# Interface changes in a minibinder against a putative pre-16S rRNA nuclease

## The starting design

The starting design is a 63-residue minibinder whose two helices, joined by a loop, lie against a bacterial putative pre-16S rRNA nuclease.

Target sequence: MGRVLGIDYGDSRIGLAMSDPIKIIASPFKTIRNEGNEKCLQVFQSLIKEKDVEAIVVGLPIGLKGQETAQTKKVREFVNLLYALKLPIHLEDERLSSVSAEKSMIQQNIKTGHNKGLIDQRAAAIILQQFLDKQNR

Starting binder: HLSRRERRRRERAEMRVEHRKYFPEALRDLYQQYRQGIVSLAEYRARRKAAHEAFERKMRKLQ

The predicted pose of the binder on its target:
């Protein structure tokens, strides 16, 4: 039994979500600053050990018509880095999830702007929960 | 080398132990997301129900 780490990659911040060990519920976990690939890997290596992470899910921001965007390419480069962690890496297509709708509802409820990290963590949790729901069908 | 039936029985037992250990905490985290305004009441209830159903499906697959 091990947890799944969910990731919403961004240029400035990376949102993280964590599953329970039986992989049923995804929860917002933390937001980290994106300080470059090596520092990010160090954080993930520590989390994998501390939380007994056995798989990683990364949201893939692809264009509505399936086209690659600049952000898509950045995420793919980030994912290539994650292969060094030697865990299964899954890409979750963000078009097929409620991520955009959920981000809008969260911002509507938190209109002060004080919770940008929370938005990132919740996006990661939505992505991870979608993956878990598919695995549990 | 365990038989297929013995592996399933061990996996079910382990799943019950892990469920009892971690599931209440995961549901409390989900409830706190509702309290914090991150998820709606309807979403909380749907996710709670889906979580119970997902556990039952996992157990059925190990029978």
């Amino acid at each position: 039994m091990g947890r799944v780490l969910g990731i919403d990659y961004g240029d400035s911040r990376i949102g993280l979500a964590m599953s329970d060990p039986i992989k049923i519920i995804a929860s917002p976990f933390k937001t980290i600053r994106n300080e470059g690939n090596e520092k990010c890997l160090q954080v993930f290596q520590s989390l994998i050990k501390e939380k007994d992470v056995e798989a990683i899910v990364v949201g893939l921001p692809i264009g509505l018509k399936g086209q690659e965007t600049a952000q898509t390419k950045k995420v793919r480069e980030f994912v290539n880095l994650l292969y060094a962690l030697k865990l299964p890496i899954h890409l979750e297509d963000e078009r097929l999830s409620s991520v955009s709708a959920e981000k809008s509802m969260i911002q509507q409820n938190i209109k002060t702007g004080h919770n940008k990290g929370l938005i990132d963590q919740r996006a990661a949790a939505i992505i991870l929960q979608q993956f878990l729901d598919k695995q549990n069908r | 080398h365990l038989s297929r039936r013995e592996r399933r029985r061990r996996e079910r037992a382990e799943m019950r132990v892990e469920h009892r250990k971690y599931f209440p905490e995961a549901l409390r985290d989900l409830y706190q997301q509702y309290r914090q305004g991150i998820v709606s009441l309807a979403e909380y209830r749907a996710r709670r129900k889906a979580a119970h159903e997902a556990f039952e499906r996992k157990m059925r697959k190990l029978q």

All structures are computed, and effects on binding are estimated from those models rather than measured.

Both binder helices surround the target's Ile22, Ile24 and Ile25, covering them with residues that include Phe23, Ala26, Ala54 and Phe55. Binder Gln33 rests against target Pro28, and Ile38 in the binder loop meets target Leu118 and Arg122. On helix 2, Arg47 forms a salt bridge with target Asp133, while Arg57, Lys58 and Lys61 hydrogen-bond to the target's last two residues. Each candidate is compared with the parent sequence, the best design up to that point.

## Helix 1 and the target strand

Candidate 1 carries Q33E and K58L, and predicted affinity is essentially unchanged. Binder Glu33 keeps the contact with target Pro28 and adds a hydrogen bond to target Ser27. Binder Leu58 still meets target Ile24, but its side chain cannot hydrogen-bond to target Asn136. The gain and the loss may offset each other.

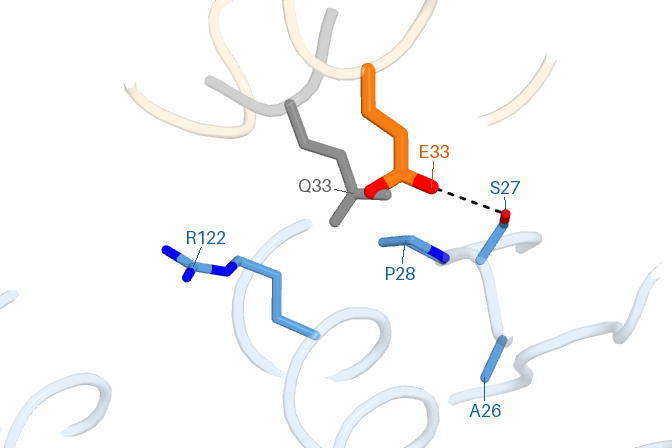
Q33E beside target Ala26, Ser27, Pro28 and Arg122, with the old side chain gray, the new one orange and target residues blue. In every panel, a dashed line is a polar contact in that particular model; the description keeps to bonds found in a majority of the models.

Candidate 2 makes the same positions aromatic, with Q33F and K58W, and has little effect on predicted stability. Binder Phe33 covers target Ser27 as well as Pro28, whereas Trp58 retains a hydrogen bond to target Asn136 but leaves Ile24. Neither change is kept.

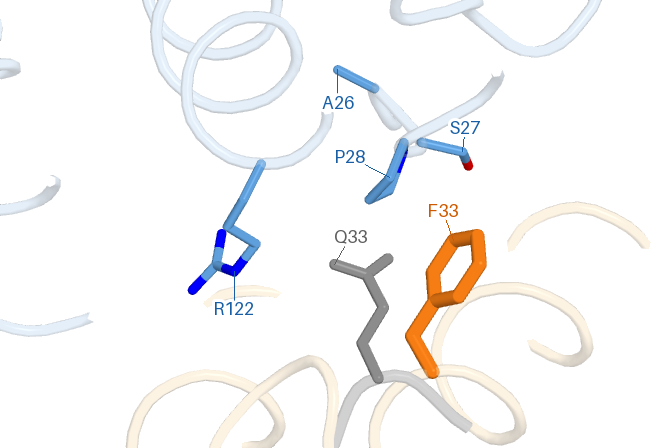
Q33F with target Ala26, Ser27, Pro28 and Arg122.

Candidate 3, Q33M with A54V, is predicted to stabilize the complex. Binder Met33 lies across target Ser27 and Pro28, and Val54 brings more nonpolar surface to alanine's former partners, target Ile24 and Asn136. Target Ile22 trades binder Met15 and Glu18 for Tyr22 and Phe23, and binder Glu25 gains a salt bridge to target Arg3. Closer hydrophobic packing is a plausible cause, although neither change can be credited alone. This becomes the parent sequence.

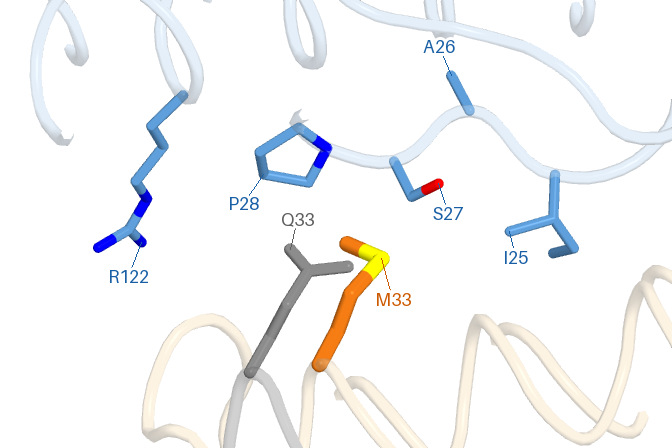
Q33M near target Ile25 through Pro28 and Arg122.

With A26L and M33R, candidate 4 shows a large decrease in predicted affinity. Binder Leu26 meets target Asp20 and Ile25, as alanine does, while Arg33 exchanges contact with target Ser27 and Pro28 for a hydrogen bond to the backbone of target Ala26. The binder shifts, its Phe23 leaves target Ile22 and Ile24, and the bridge to target Arg3 breaks. Crowding at position 26, lost packing at 33, or both could be responsible.

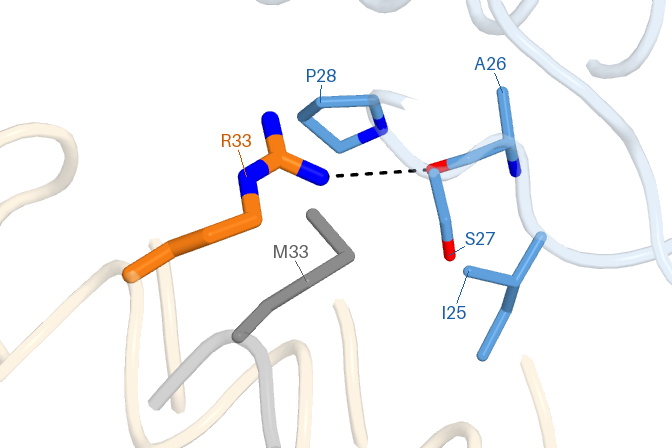
M33R alongside target Ile25, Ala26, Ser27 and Pro28.

## The binder loop and the faces of both helices

Candidate 5 combines I38V and R47N and is predicted to destabilize the complex strongly. Binder Val38 still touches target Arg122 but loses the backbone hydrogen bond to it and the contact with target Pro28. Short, neutral Asn47 keeps neither of the binder arginine's partners, target Gln129 and Asp133, and the binder moves. The missing salt bridge probably matters, though the loop change may contribute.

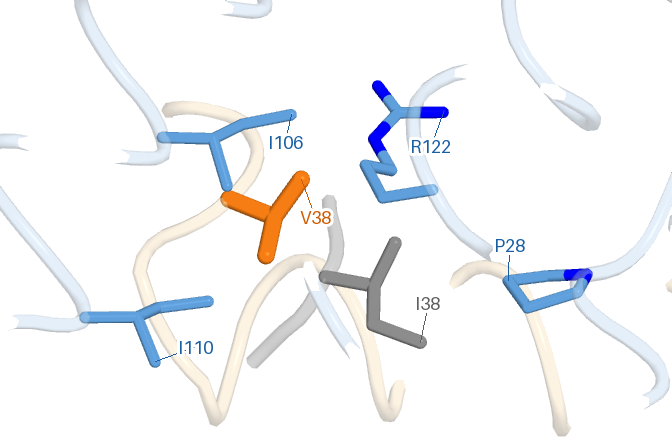
I38V among target Pro28, Ile106, Ile110 and Arg122.

In candidate 6, H19N and L30K decrease predicted affinity. Binder His19 only grazes target Ile22, but Leu30 sits against target Ile25, and neither replacement holds a steady contact. The binder slides and loses the bridge to target Arg3. A charged lysine is likely a poor substitute for leucine beside an isoleucine.

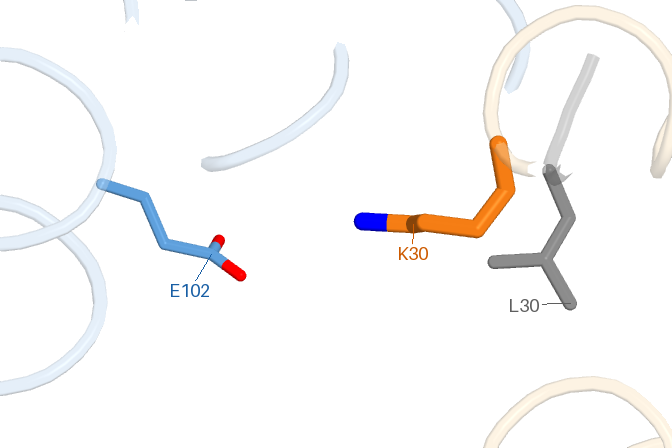
L30K and target Glu102, with the old binder overlaid on the new pose.

Candidate 7 introduces V17K and E18L, and predicted affinity increases. Binder position 17 has no steady target contact before or after. Binder Leu18 meets target Met1, as glutamate does, and binder Arg47 gains contact with target Ile25. Leucine may suit the methionine and lysine the solvent, but the contacts alone do not establish a cause. Both changes enter the parent sequence.

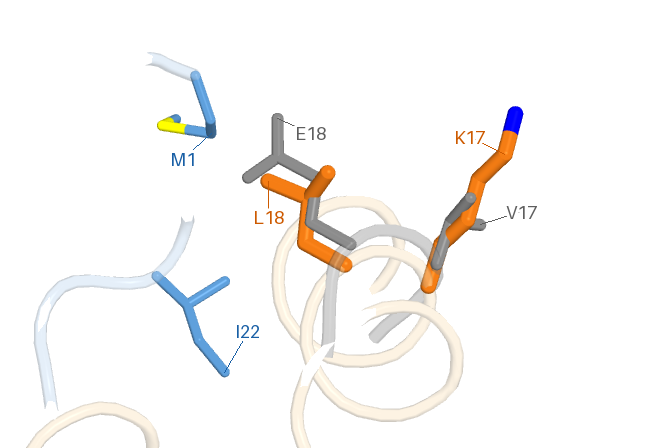
E18L and V17K with target Met1 and Ile22.

For candidate 8, A26R and R47K, predicted affinity falls sharply. The binder adopts a different pose, in which Arg26 touches target Ile25 and Gln129 rather than Asp20 and Ile25. Binder Lys47 pairs with target Glu102, giving up Ile25, Gln129 and Asp133. Retaining the positive charge does not preserve the arrangement here, perhaps because lysine lacks arginine's broad hydrogen-bonding group or because position 26 has little room.

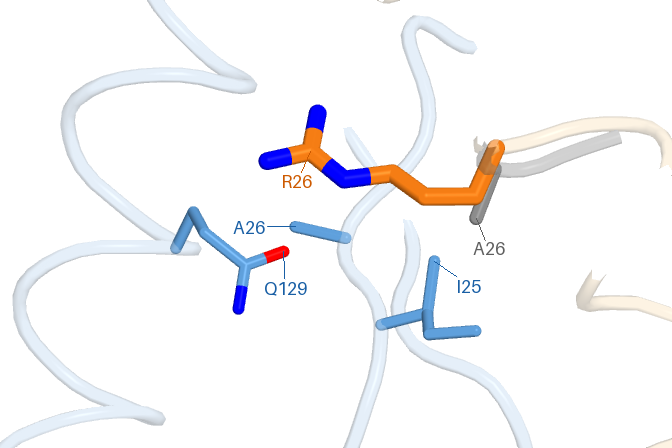
A26R with target Ile25, Ala26 and Gln129, the old binder superimposed on the new pose.

Candidate 9, L18V with F23I, leaves predicted affinity about level. Binder Val18 adds target Pro21 and Ile22 to its Met1 contact, while Ile23 keeps target Ile24 and swaps Ile22 for Asp20 and Ile25. Hydrogen bonds from binder Ile38 and Lys61 are lost, possibly cancelling any gain. The parent sequence stands.

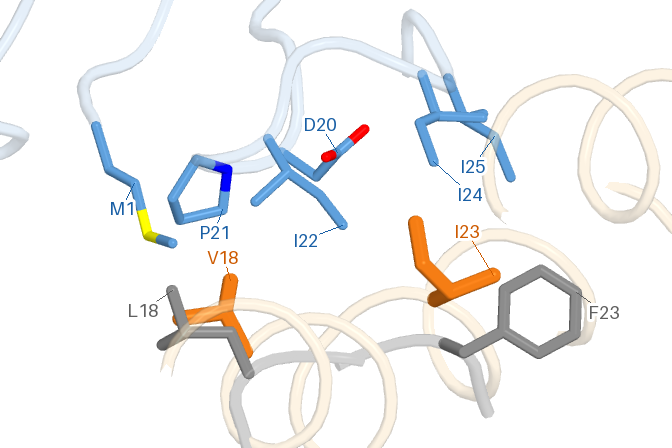
F23I and L18V near target Met1, Asp20, Pro21, Ile22, Ile24 and Ile25, with the old binder overlaid on the new pose.

R47F and R57V, in candidate 10, are predicted to destabilize the complex severely. In the parent sequence, Arg47 bridges to target Asp133 and Arg57 hydrogen-bonds to the backbone of target Asn136. Neither nonpolar side chain can make such bonds, which may explain the result. The binder cannot be placed reliably, so its new contacts are unknown.

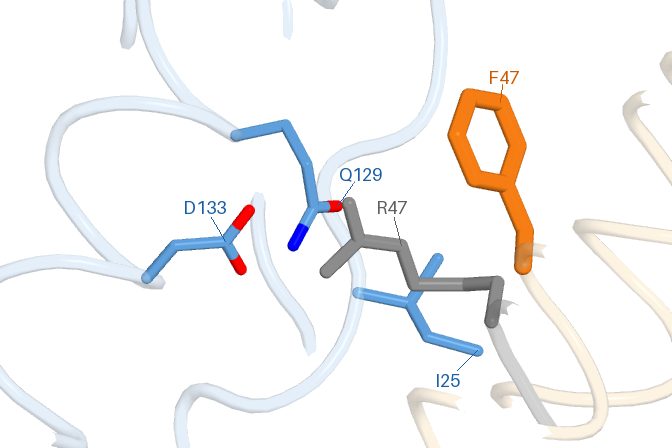
R47F with target Ile25, Gln129 and Asp133.

Candidate 11 carries D29R and Q36N, with no appreciable change in predicted stability. Binder Asp29 brushes target Ile25 and Ser27, Arg29 brushes only the serine, and position 36 has no steady partner in either form. Both sites appear peripheral, which would explain why a charge reversal is tolerated. The changes are not retained.

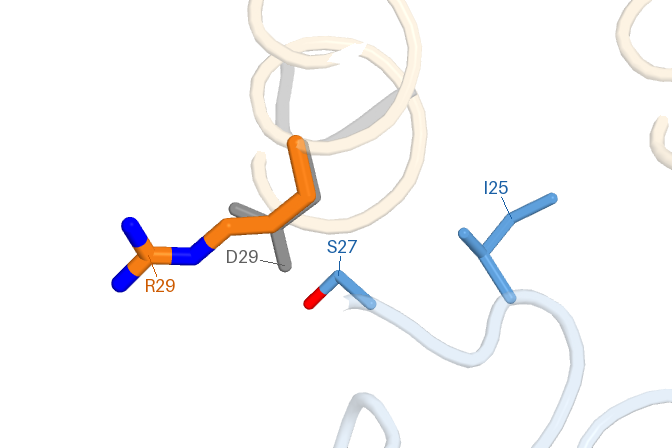
D29R beside target Ile25 and Ser27.

Candidate 12 pairs L18Y with F23L, and predicted affinity decreases. Binder Tyr18 reaches target Pro21 and Ile22 as well as Met1, but Leu23 leaves target Ile22 and Ile24 for Ile25. The binder shifts, separating its Tyr22 from target Ile22 and its Glu25 from target Arg3. Since the tolerated isoleucine at position 23 keeps target Ile24, losing that contact may be part of the cost.

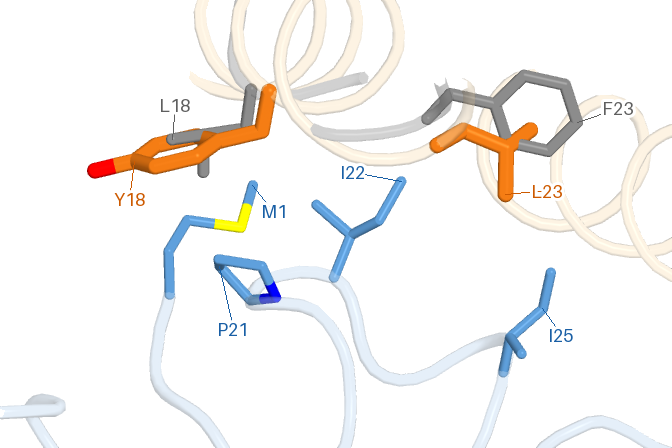
L18Y and F23L with target Met1, Pro21, Ile22 and Ile25, the old binder superimposed on the new pose.

## Helix 2 and the target's C-terminal end

Candidate 13, L30V with R57K, is predicted to destabilize the complex. The shorter binder Val30 only just reaches target Ile25. Binder Lys57 skims target Asn136 and Arg137 without arginine's hydrogen bond to the backbone. The pose shifts and the bridge to target Arg3 is lost, suggesting that reach and shape matter at one or both sites even when chemical class is conserved.

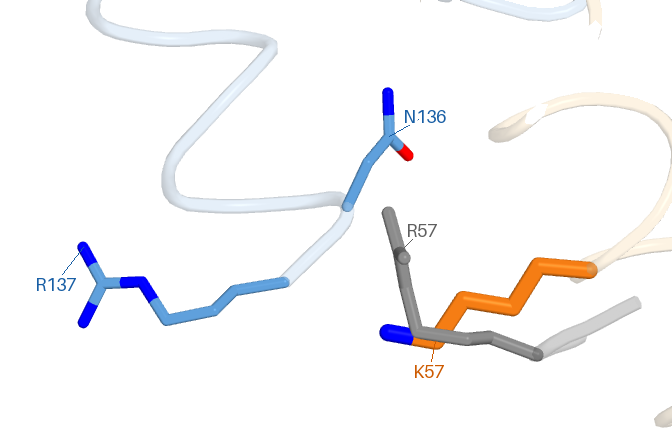
R57K next to target Asn136 and Arg137.

In candidate 14, A50L and H52F increase predicted affinity. Neither original residue contacts the target steadily; afterwards, binder Leu50 lightly touches target Asp133 and Phe52 still has no partner. Elsewhere, binder His19, Tyr22 and Lys58 gain contacts with target Ile22, Met1 and Ile24, respectively, while Lys61 loses its bond to target Arg137. The direct contacts explain little, so the benefit may come from how the helices settle. This candidate becomes the parent sequence.

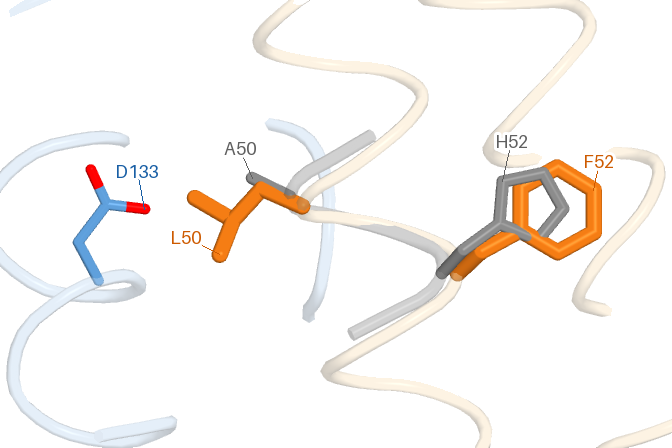
A50L and H52F with target Asp133.

## The target's N terminus and strand

Candidate 15 makes the changes L18I and F55I and is predicted to be about as stable as the parent sequence. Binder Ile18 preserves the contact with target Met1. Binder Ile55 rests on target Ile24, where phenylalanine only grazes Ile22 and Ile24. These nonpolar exchanges seem interchangeable here and are not carried forward.

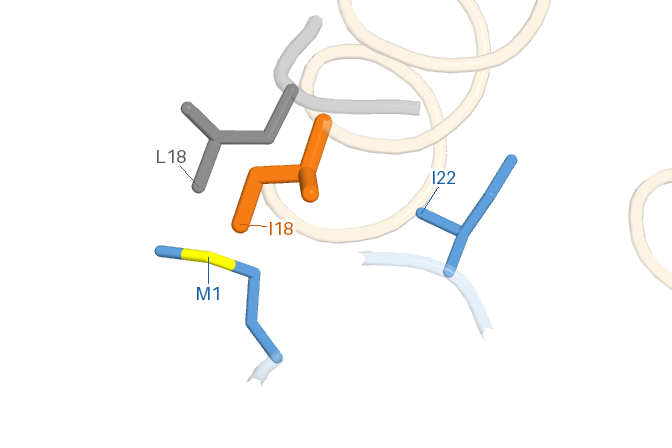
L18I near target Met1 and Ile22.

With Q32R and M33Q, candidate 16 shows similar predicted affinity to the parent sequence, which is retained. Binder position 32 remains without a steady contact. The restored Gln33 touches target Pro28 and hydrogen-bonds to target Ser27 and the Ala26 backbone, apparently compensating for methionine's packing. Methionine therefore seems dispensable in this background.

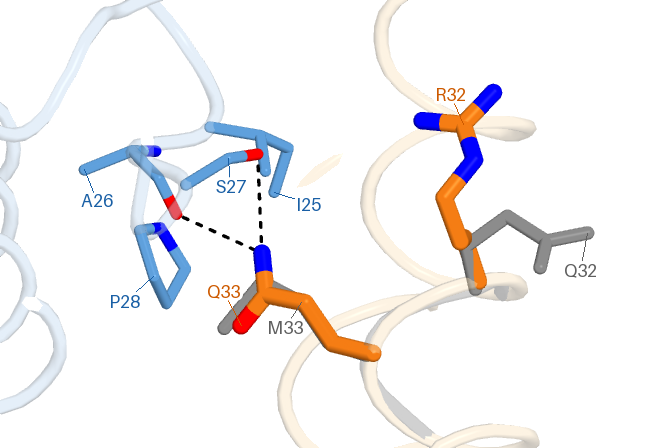
M33Q and Q32R alongside target Ile25 through Pro28.

Candidate 17, L18E with D29N, also leaves predicted affinity much the same and is not adopted. Binder Glu18 still meets target Met1, and Asn29 keeps faint contacts with target Ile25 and Ser27 but not Asp20. Binder Tyr22 and Glu25 lose contact with target Met1 and Pro21, respectively. The tolerated return to glutamate cautions against attributing candidate 7's gain to leucine alone.

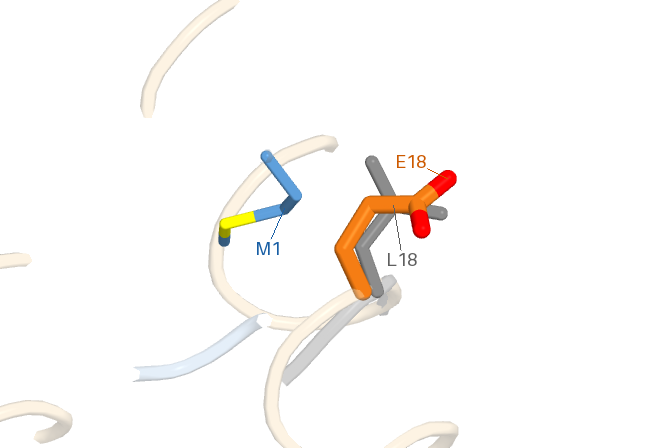
L18E beside target Met1.

## The whole interface

The best design is candidate 14, which carries V17K, E18L, Q33M, A50L, H52F and A54V. Its predicted affinity is far above that of the starting design, and its interface is modelled with confidence.

Final binder: HLSRRERRRRERAEMRKLHRKYFPEALRDLYQMYRQGIVSLAEYRARRKLAFEVFERKMRKLQ

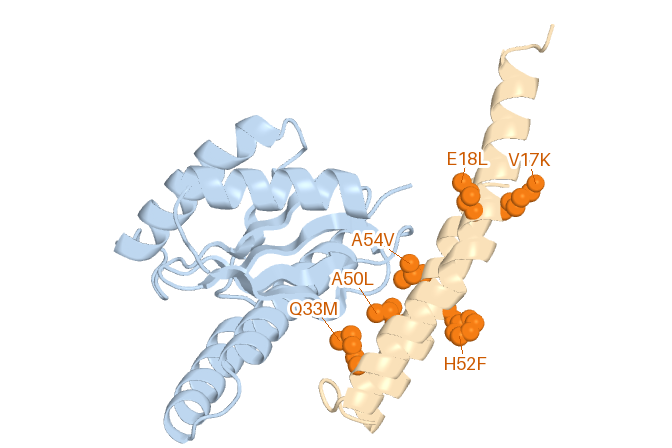
The final complex, with the target pale blue, the binder pale orange and side chains that differ from the start as orange spheres.

The predictions favor a nonpolar cover over target Ile22, Ile24 and Ile25, supplied by binder Tyr22, phenylalanine or isoleucine at 23, a small residue at 26, leucine at 30 and valine at 54. Around it, they favor binder Arg47 paired with target Asp133, Arg57 reaching the backbone of target Asn136, Glu25 facing target Arg3, and Ile38 against target Pro28 and Arg122. Binder Leu50 and Phe52 are favored together despite little direct contact, while positions 18, 29, 33 and 58 accept several kinds of side chain.

Because the changes come in pairs, individual preferences remain inferences. On that basis, the predictions argue against replacing binder Arg47 or Arg57, even with lysine, and against bulk at 26, a shorter or charged residue at 30, leucine at 23 and arginine at 33.